Client: The target is the plasmid maintenance system antidote protein, XRE family, from Desulfovibrionaceae.

Target sequence: MRTPIHPGEILAEELEALHMSANQLAGYLKVPANRISQVLRGQRTVTADTARRLARFFGTTPQYWMNLQMLFEIDRDRLEEDKEAEIGSIPRFDAVDHCRA

Starting nanobody: QVQLQESGGGLVQAGGSLRLSCTTSGFILLIYILSWFRQAPGEEREFVGEINLDHRTTRYADSVKGRFTISRDNAKNTFYLQMNSLKTEDTAVYYCARPMSLAIRDRRASNYDPWGQGTQVTVSS

Backbone model:
């Protein structure tokens, strides 16, 4: 089990390497500064809109940022122990057929 | 943190082939671009080639183009450098490395972190 990595951690590393502030990035992306600062703190989801703007600016695909968000959500969800046990009890399609004895 | 480890180096005769591996661990999701460099004694690290998983492209230094191929095994956290038609000039320590920023595209060694520990390739005549 791995620690979830929010896309904001990746974005923070990029800004540090570029010596760029959240306000500067928000200006370039044409979004409110609060959107960028909340993503950087791990408090806001990277939406498709944010992903497309980041992709345009950094020269990535939008899928790069959306994949980071998707993996974060899956990893975070796996930390919920009660849910993990419940999901583990869901039968696979073949397992349902095995009950026909 | 991302960790990189090269393996597969060794002694090989000129004209031979060798495949290097770069095994990744830790926060592997941070590796969308993986580059290979090499360093002969007393020289600076020289770009060899790179794979960009986001754009699905590879690129090579002119000195190795057509002879070296970079690939990735999706099922294993491993990148490969296949080296064919090896020359004595290919003798070096080979490193895999990640660029620090997706926005920086000059291939200076100072723009890369982390690096692997390196693996020696020696091509004898």
């Amino acid at each position: 089990m791995r620690t979830p990595i929010h896309p904001g951690e990746i974005l923070a590393e990029e800004l540090e390497a570029l010596h760029m502030s959240a306000n500067q990035l928000a200006g370039y992306l044409k979004v409110p500064a609060n959107r960028i600062s909340q993503v950087l703190r791990g408090q806001r989801t990277v939406t498709a809109d944010t992903a497309r703007r980041l992709a345009r600016f950094f020269g990535t695909t939008p899928q790069y940022w959306m994949n980071l968000q998707m993996l974060f959500e899956i990893d975070r969800d796996r930390l919920e122990e009660d849910k993990e046990a419940e999901i583990g009890s869901i039968p696979r399609f073949d397992a349902v057929d095995h009950c026909r004895a | 943190q991302v960790q990189l480890q090269e393996s597969g180096g060794g002694l090989v005769q000129a004209g031979g082939s060798l495949r290097l591996s770069c095994t990744t661990s830790g926060f592997i999701l941070l590796i969308y671009i993986l580059s290979w460099f090499r360093q002969a004694p007393g020289e600076e690290r020289e770009f060899v080639g790179e794979i960009n998983l986001d754009h699905r492209t590879t690129r090579y230094a002119d000195s190795v183009k057509g002879r070296f191929t970079i690939s990735r095994d999706n099922a294993k956290n491993t990148f490969y450098l296949q080296m064919n038609s090896l020359k004595t000039e290919d003798t070096a320590v080979y490193y895999c490395a990640r660029p620090m920023s997706l926005a920086i595209r000059d291939r200076r060694a100072s723009n890369y972190d982390p690096w692997g520990q390196g693996t020696q390739v020696t091509v004898s005549s």

Consultant: Every structure described here, and every gain, loss or lack of change, is a computed estimate rather than a measurement.

Client: Numbering sequentially along each chain, how does the nanobody fare with Tyr32 to Arg and His55 to Glu?

Consultant: It ranks worse than the start, which stays as the parent. In CDR1, Tyr32 lies against target Tyr64, and in CDR2, His55 hydrogen-bonds to the backbone of target Gly59. The mutant cannot be placed reliably, so neither its contacts nor each edit's share of the loss is known.

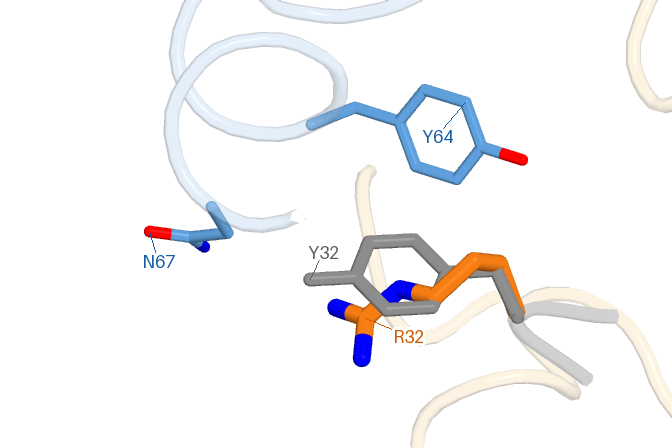
Tyr32 to Arg is overlaid on the parent's pose, with the old side chain gray, the new one orange, and target Tyr64 and Asn67 blue. Throughout, dashed lines are the polar contacts of just the one model drawn; the text counts only contacts that most of the models share.

Client: What about Phe27 to Leu with Leu102 to Val?

Consultant: This mutant ranks better and becomes the parent. In CDR1, position 27 trades target Ile5 for Arg2. In CDR3, the shorter Val102 keeps the backbone hydrogen bond to target Glu14 and still touches Thr60 and Tyr64, but no longer nestles against Glu14.

Elsewhere, binder Leu30 reaches target Ile5, binder Ala103 moves from target Leu18 to Phe58, and binder Arg105 gains a hydrogen bond to the backbone of target Gly59. The smaller side chains may let the loops settle differently.

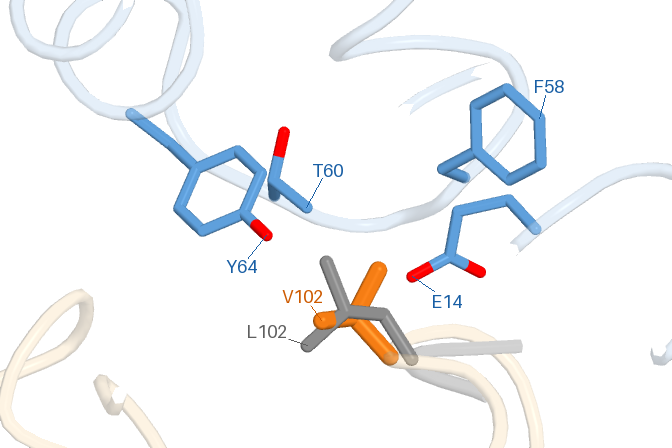
Leu102 to Val is shown with target Glu14, Phe58, Thr60 and Tyr64.

Client: And Asp54 to Tyr with Val102 to Trp?

Consultant: By the score, that is far inferior to the parent. Asp54, in CDR2, hydrogen-bonds to both the backbone and side chain of target Thr61, which tyrosine is unlikely to reproduce. Tryptophan may also crowd the space valine occupies. Both explanations are inferences, since the mutant has no dependable pose.

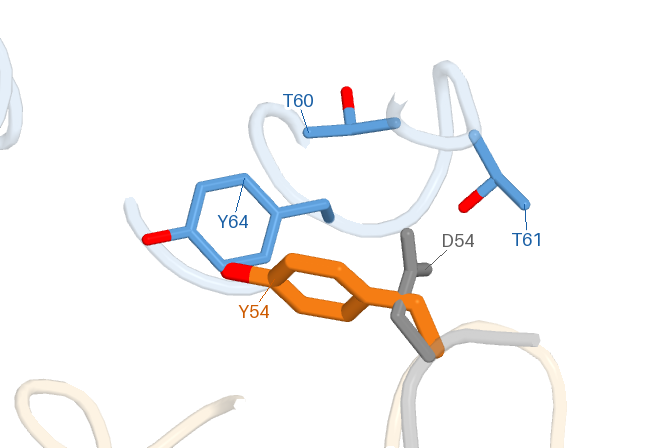
Asp54 to Tyr is superimposed on the parent's pose beside target Thr60, Thr61 and Tyr64.

Client: What does Val102 to Leu do alone?

Consultant: It ranks worse, so valine stays. Leucine keeps the backbone bond to target Glu14 and leans on that residue, but loses Tyr64. Binder Ala103 returns to target Leu18, and binder Arg105 loses its bond to target Gly59. This isolates valine as the better residue in this parent, perhaps through how it seats CDR3.

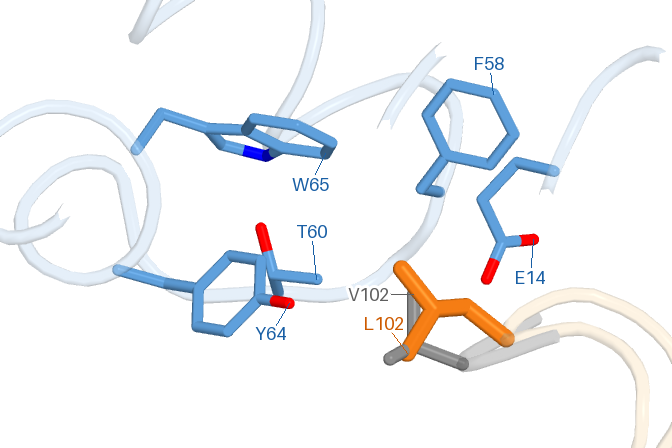
Val102 to Leu appears among target Glu14, Phe58, Thr60, Tyr64 and Trp65.

Client: How about Leu27 to Asp with Asp54 to Ser?

Consultant: The pair ranks worse. In the parent, Leu27 touches target Arg2, and although aspartate could in principle pair with arginine, no trustworthy pose emerges to support that. Serine is shorter than Asp54 and uncharged, so it may fail to keep the bonds to target Thr61.

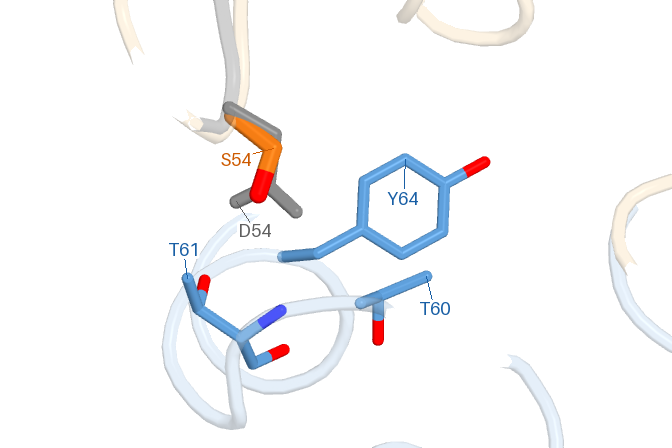
Asp54 to Ser is laid over the parent's pose near target Thr60, Thr61 and Tyr64.

Client: What happens with just Asp54 to Phe?

Consultant: The mutant is inferior by the score. The ring rests against target Thr60 and Tyr64, but the hydrogen bonds to Thr61 disappear. Binder Leu30 also loses target Ile5, and binder Arg105 lets go of target Gly59. Nonpolar contact seems a poor substitute for a small carboxylate that accepts hydrogen bonds.

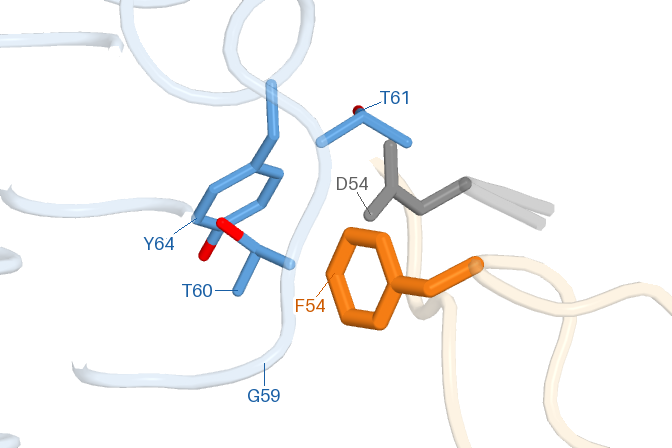
Asp54 to Phe is drawn with target Gly59, Thr60, Thr61 and Tyr64.

Client: And Leu30 to Val together with Asp54 to Arg?

Consultant: That ranks far worse. Leu30, in CDR1, touches target Ile5 and Leu71, which a shorter valine might not reach. Arginine puts a long, positive hydrogen-bond donor where target Thr61 had a compact acceptor. Either could hurt, but the mutant's placement is too uncertain to say.

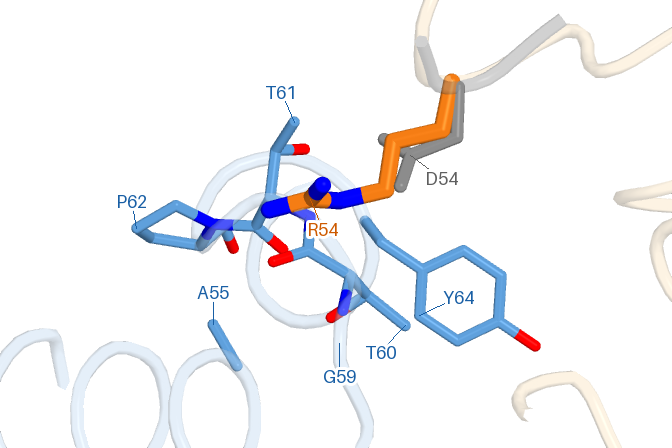
Asp54 to Arg is overlaid on the parent's pose, with target residues including Gly59, Thr60, Thr61 and Tyr64.

Client: What of Ser101 to Lys with Arg105 to Asn?

Consultant: This mutant is far inferior by the score. Both edits replace CDR3 residues that make hydrogen bonds: Ser101 to target Glu14, while also touching Leu18, and Arg105 to the backbone of target Gly59. No reliable pose results. Lysine may be too long despite its complementary charge, and asparagine too short.

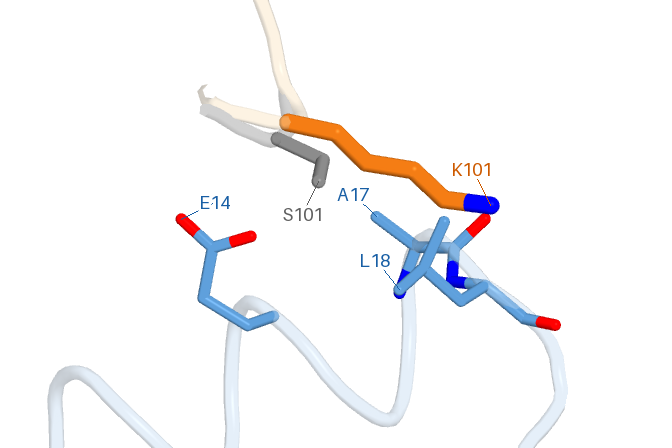
Ser101 to Lys is set on the parent's pose beside target Glu14, Ala17 and Leu18.

Client: How do Asp54 to Val and Val102 to Arg fare?

Consultant: Together they rank far worse. Valine's side chain cannot make the bonds that Asp54 makes to target Thr61. Arginine at 102 might attract target Glu14, but it brings bulk and charge to a spot beside Thr60 and Tyr64 that held a compact, nonpolar group. The modelled complex is too uncertain to confirm either problem.

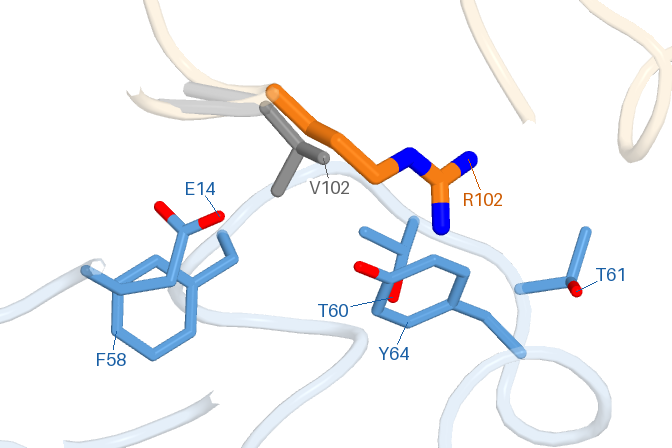
Val102 to Arg is superimposed on the parent's pose among target Glu14, Phe58, Thr60, Thr61 and Tyr64.

Client: What about Arg98 to Tyr?

Consultant: It ranks worse than the parent. Arg98, in CDR3, forms a salt bridge with target Glu13, whereas tyrosine finds no lasting contact with the target. Losing that charge pair is the likely cost.

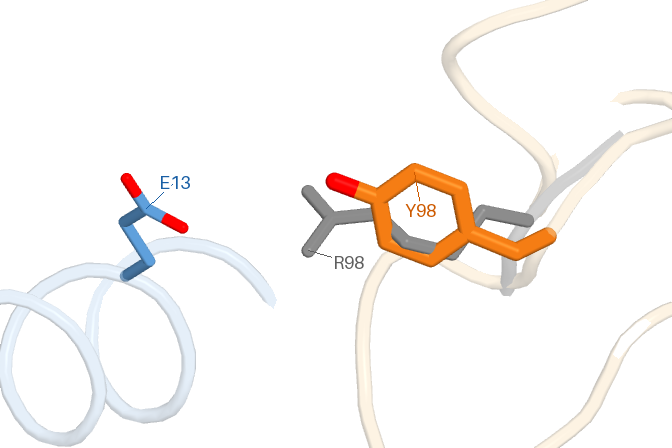
Arg98 to Tyr is shown with target Glu13.

Client: And Ser101 to Asn with Ala103 to Trp?

Consultant: By the score, this mutant is far inferior. Ser101 sits by target Glu14 and Leu18, and Ala103 lies against target Phe58. Enlarging both may keep CDR3 from approaching closely, though there is no credible pose to show a clash.

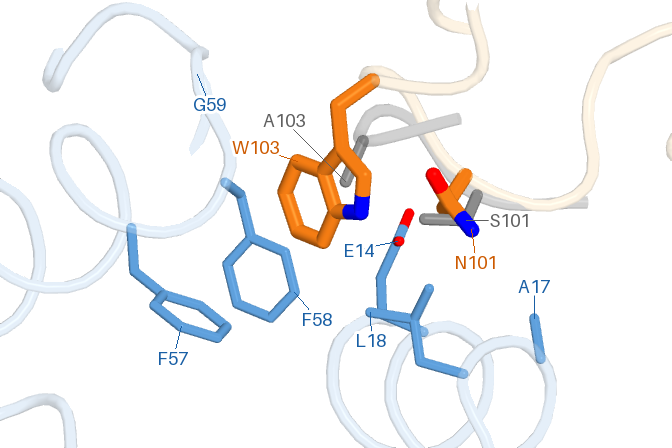
Ala103 to Trp and Ser101 to Asn are laid over the parent's pose, with target residues including Glu14, Leu18 and Phe58.

Client: What comes of His55 to Glu with Arg56 to Gly?

Consultant: The mutant is superior by the score, and both edits carry forward. His55 bonds to the backbone of target Gly59 and touches Thr60, while Glu55 has no steady partner on the target. Neither arginine nor glycine at 56 has one either.

The pose shifts, however. Binder Leu27 gains target Ile10, and binder Leu29 gains target Ile5 and Ile10, while binder Leu30 and Ala103 lose target Ile5 and Phe58, respectively. Glycine might let CDR2 bend differently, but the local contacts don't explain the gain, and neither edit can take sole credit.

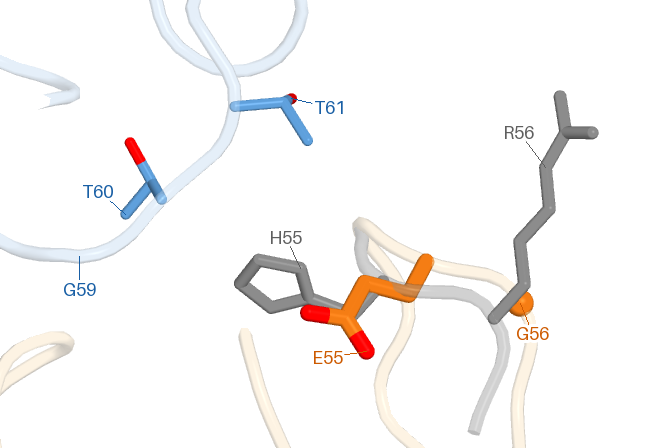
His55 to Glu and Arg56 to Gly appear with target Gly59, Thr60 and Thr61.

Client: On that parent, how about Leu30 to Arg with Val102 to Tyr?

Consultant: It ranks far worse. Arg30 keeps leucine's contact with target Ile10 but drops Glu13. Tyr102 holds on to target Glu14, backbone bond included, yet loses Phe58, Thr60 and Tyr64. Binder Leu29 also leaves target Ile5 and Ile10. Binder Arg98 gains a salt bridge to target Glu13 and binder Ile104 meets target Leu18, but these apparently cannot make up for the lost nonpolar contact.

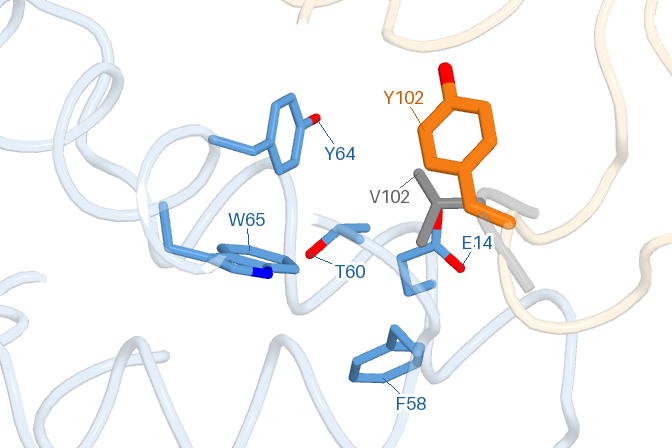
Val102 to Tyr is drawn among target Glu14, Phe58, Thr60, Tyr64 and Trp65.

Client: What does Val102 to Leu do in this background?

Consultant: Here it ranks better, giving a new parent. Leucine keeps the backbone bond to target Glu14 and the contacts with Glu14, Phe58 and Tyr64, while exchanging Thr60 for Trp65. The same edit ranks worse before the changes at 55 and 56, so its value depends on context. The shifted pose plausibly lets the longer side chain reach further among the target's aromatic rings.

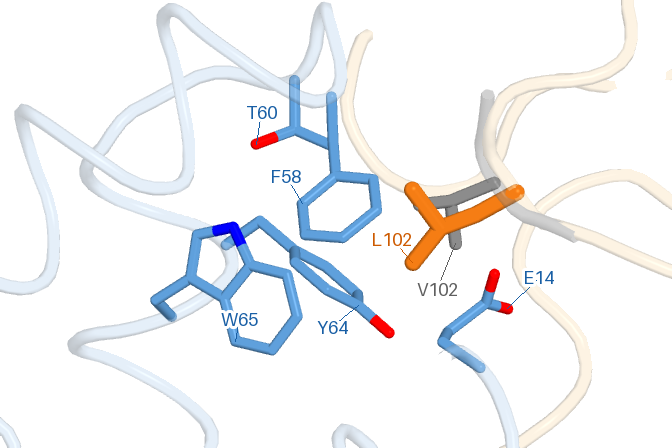
Val102 to Leu is shown beside target Glu14, Phe58, Thr60, Tyr64 and Trp65.

Client: And Ser101 to Gly by itself?

Consultant: That edit leaves the design far inferior by the score. Glycine removes the side chain of a residue that hydrogen-bonds to target Glu14 and touches Leu18, and the mutant has no convincing placement. Serine itself therefore matters, probably through its hydroxyl, though glycine may also make the loop too flexible.

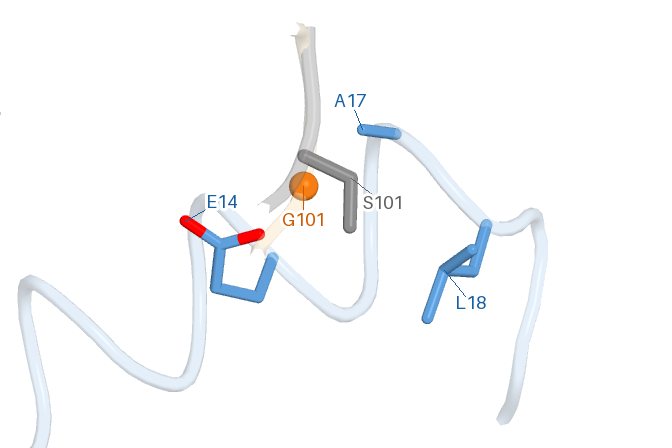
Ser101 to Gly appears with target Glu14, Ala17 and Leu18.

Client: What about Tyr32 to Asn with Asp54 to Asn?

Consultant: The mutant ranks far worse. Tyr32 lies against target Thr60 and Tyr64, and asparagine offers much less surface. At 54, asparagine keeps aspartate's size but loses the charge and swaps an acceptor for a donor, which may suit target Thr61 less well. The pose is unresolved, and the two effects cannot be separated.

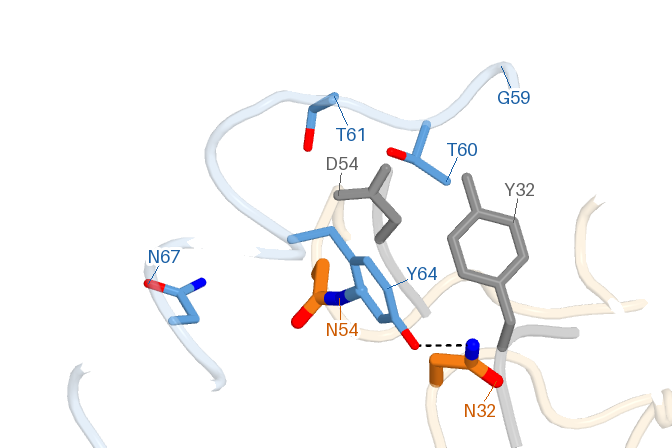
Asp54 to Asn and Tyr32 to Asn are overlaid with target Gly59, Thr60, Thr61, Tyr64 and Asn67.

Client: How does Asp54 to His fare with Ser101 to Asn?

Consultant: It is far inferior to the parent by the score. His54 touches target Thr61 and Tyr64, and Asn101 touches target Glu14 and Ala17, but neither keeps its predecessor's hydrogen bonding. The pose shifts, taking binder Leu27 off target Ile5 and Ile10. Binder Leu29 trades target Ile5 for Asn67, and binder Ala103 gains target Leu18 and Phe58. Mere contact seems unable to replace those hydrogen bonds.

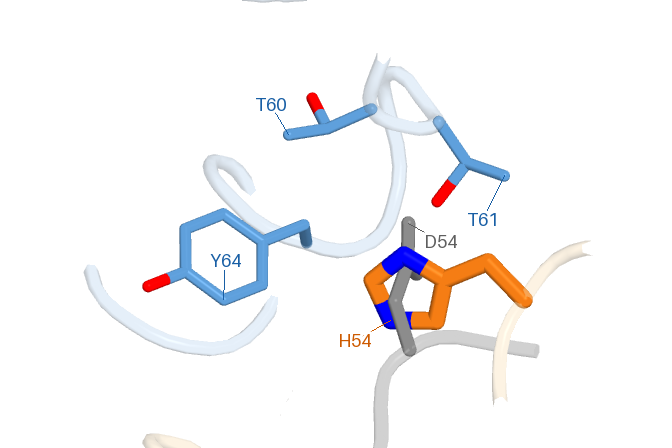
Asp54 to His is drawn beside target Thr60, Thr61 and Tyr64.

Client: Which design is best overall?

Consultant: It is the one carrying Phe27 to Leu, His55 to Glu and Arg56 to Gly, with position 102 back at leucine. It ranks far better than the start, and its interface is predicted with moderate confidence.

Final sequence: QVQLQESGGGLVQAGGSLRLSCTTSGLILLIYILSWFRQAPGEEREFVGEINLDEGTTRYADSVKGRFTISRDNAKNTFYLQMNSLKTEDTAVYYCARPMSLAIRDRRASNYDPWGQGTQVTVSS

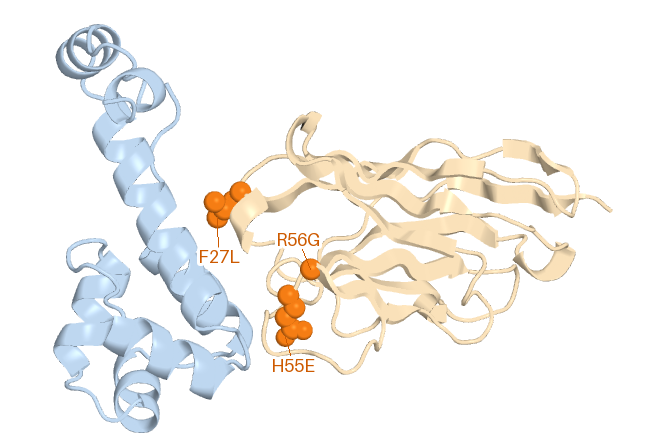
The whole final complex is shown with the target pale blue, the binder pale orange, and the side chains that differ from the start as orange spheres.

Client: What does this target want from a binder?

Consultant: The predictions favor small polar anchors with nonpolar contact around them. The anchors are binder Asp54, accepting hydrogen bonds from target Thr61, and binder Ser101, bonding to target Glu14. Binder position 102 also bonds to Glu14, through its backbone, and does best with a branched aliphatic side chain. Whether valine or leucine is preferred depends on the background, and in the best design leucine meets target Phe58, Tyr64 and Trp65.

Around these, binder leucines 27, 29 and 30 together cover target Ile5, Ile10 and Leu68. Binder Tyr32 rests against target Thr60 and Tyr64, and binder Arg105 reaches the backbone of target Gly59, though no single-edit mutant tests these positions. Binder Arg98 is preferred to tyrosine where it pairs with target Glu13, while binder positions 55 and 56 need no direct contact.

The predictions argue against replacing Asp54 or Ser101 and, on the weaker evidence of paired edits, against aromatic or long, charged side chains at 102.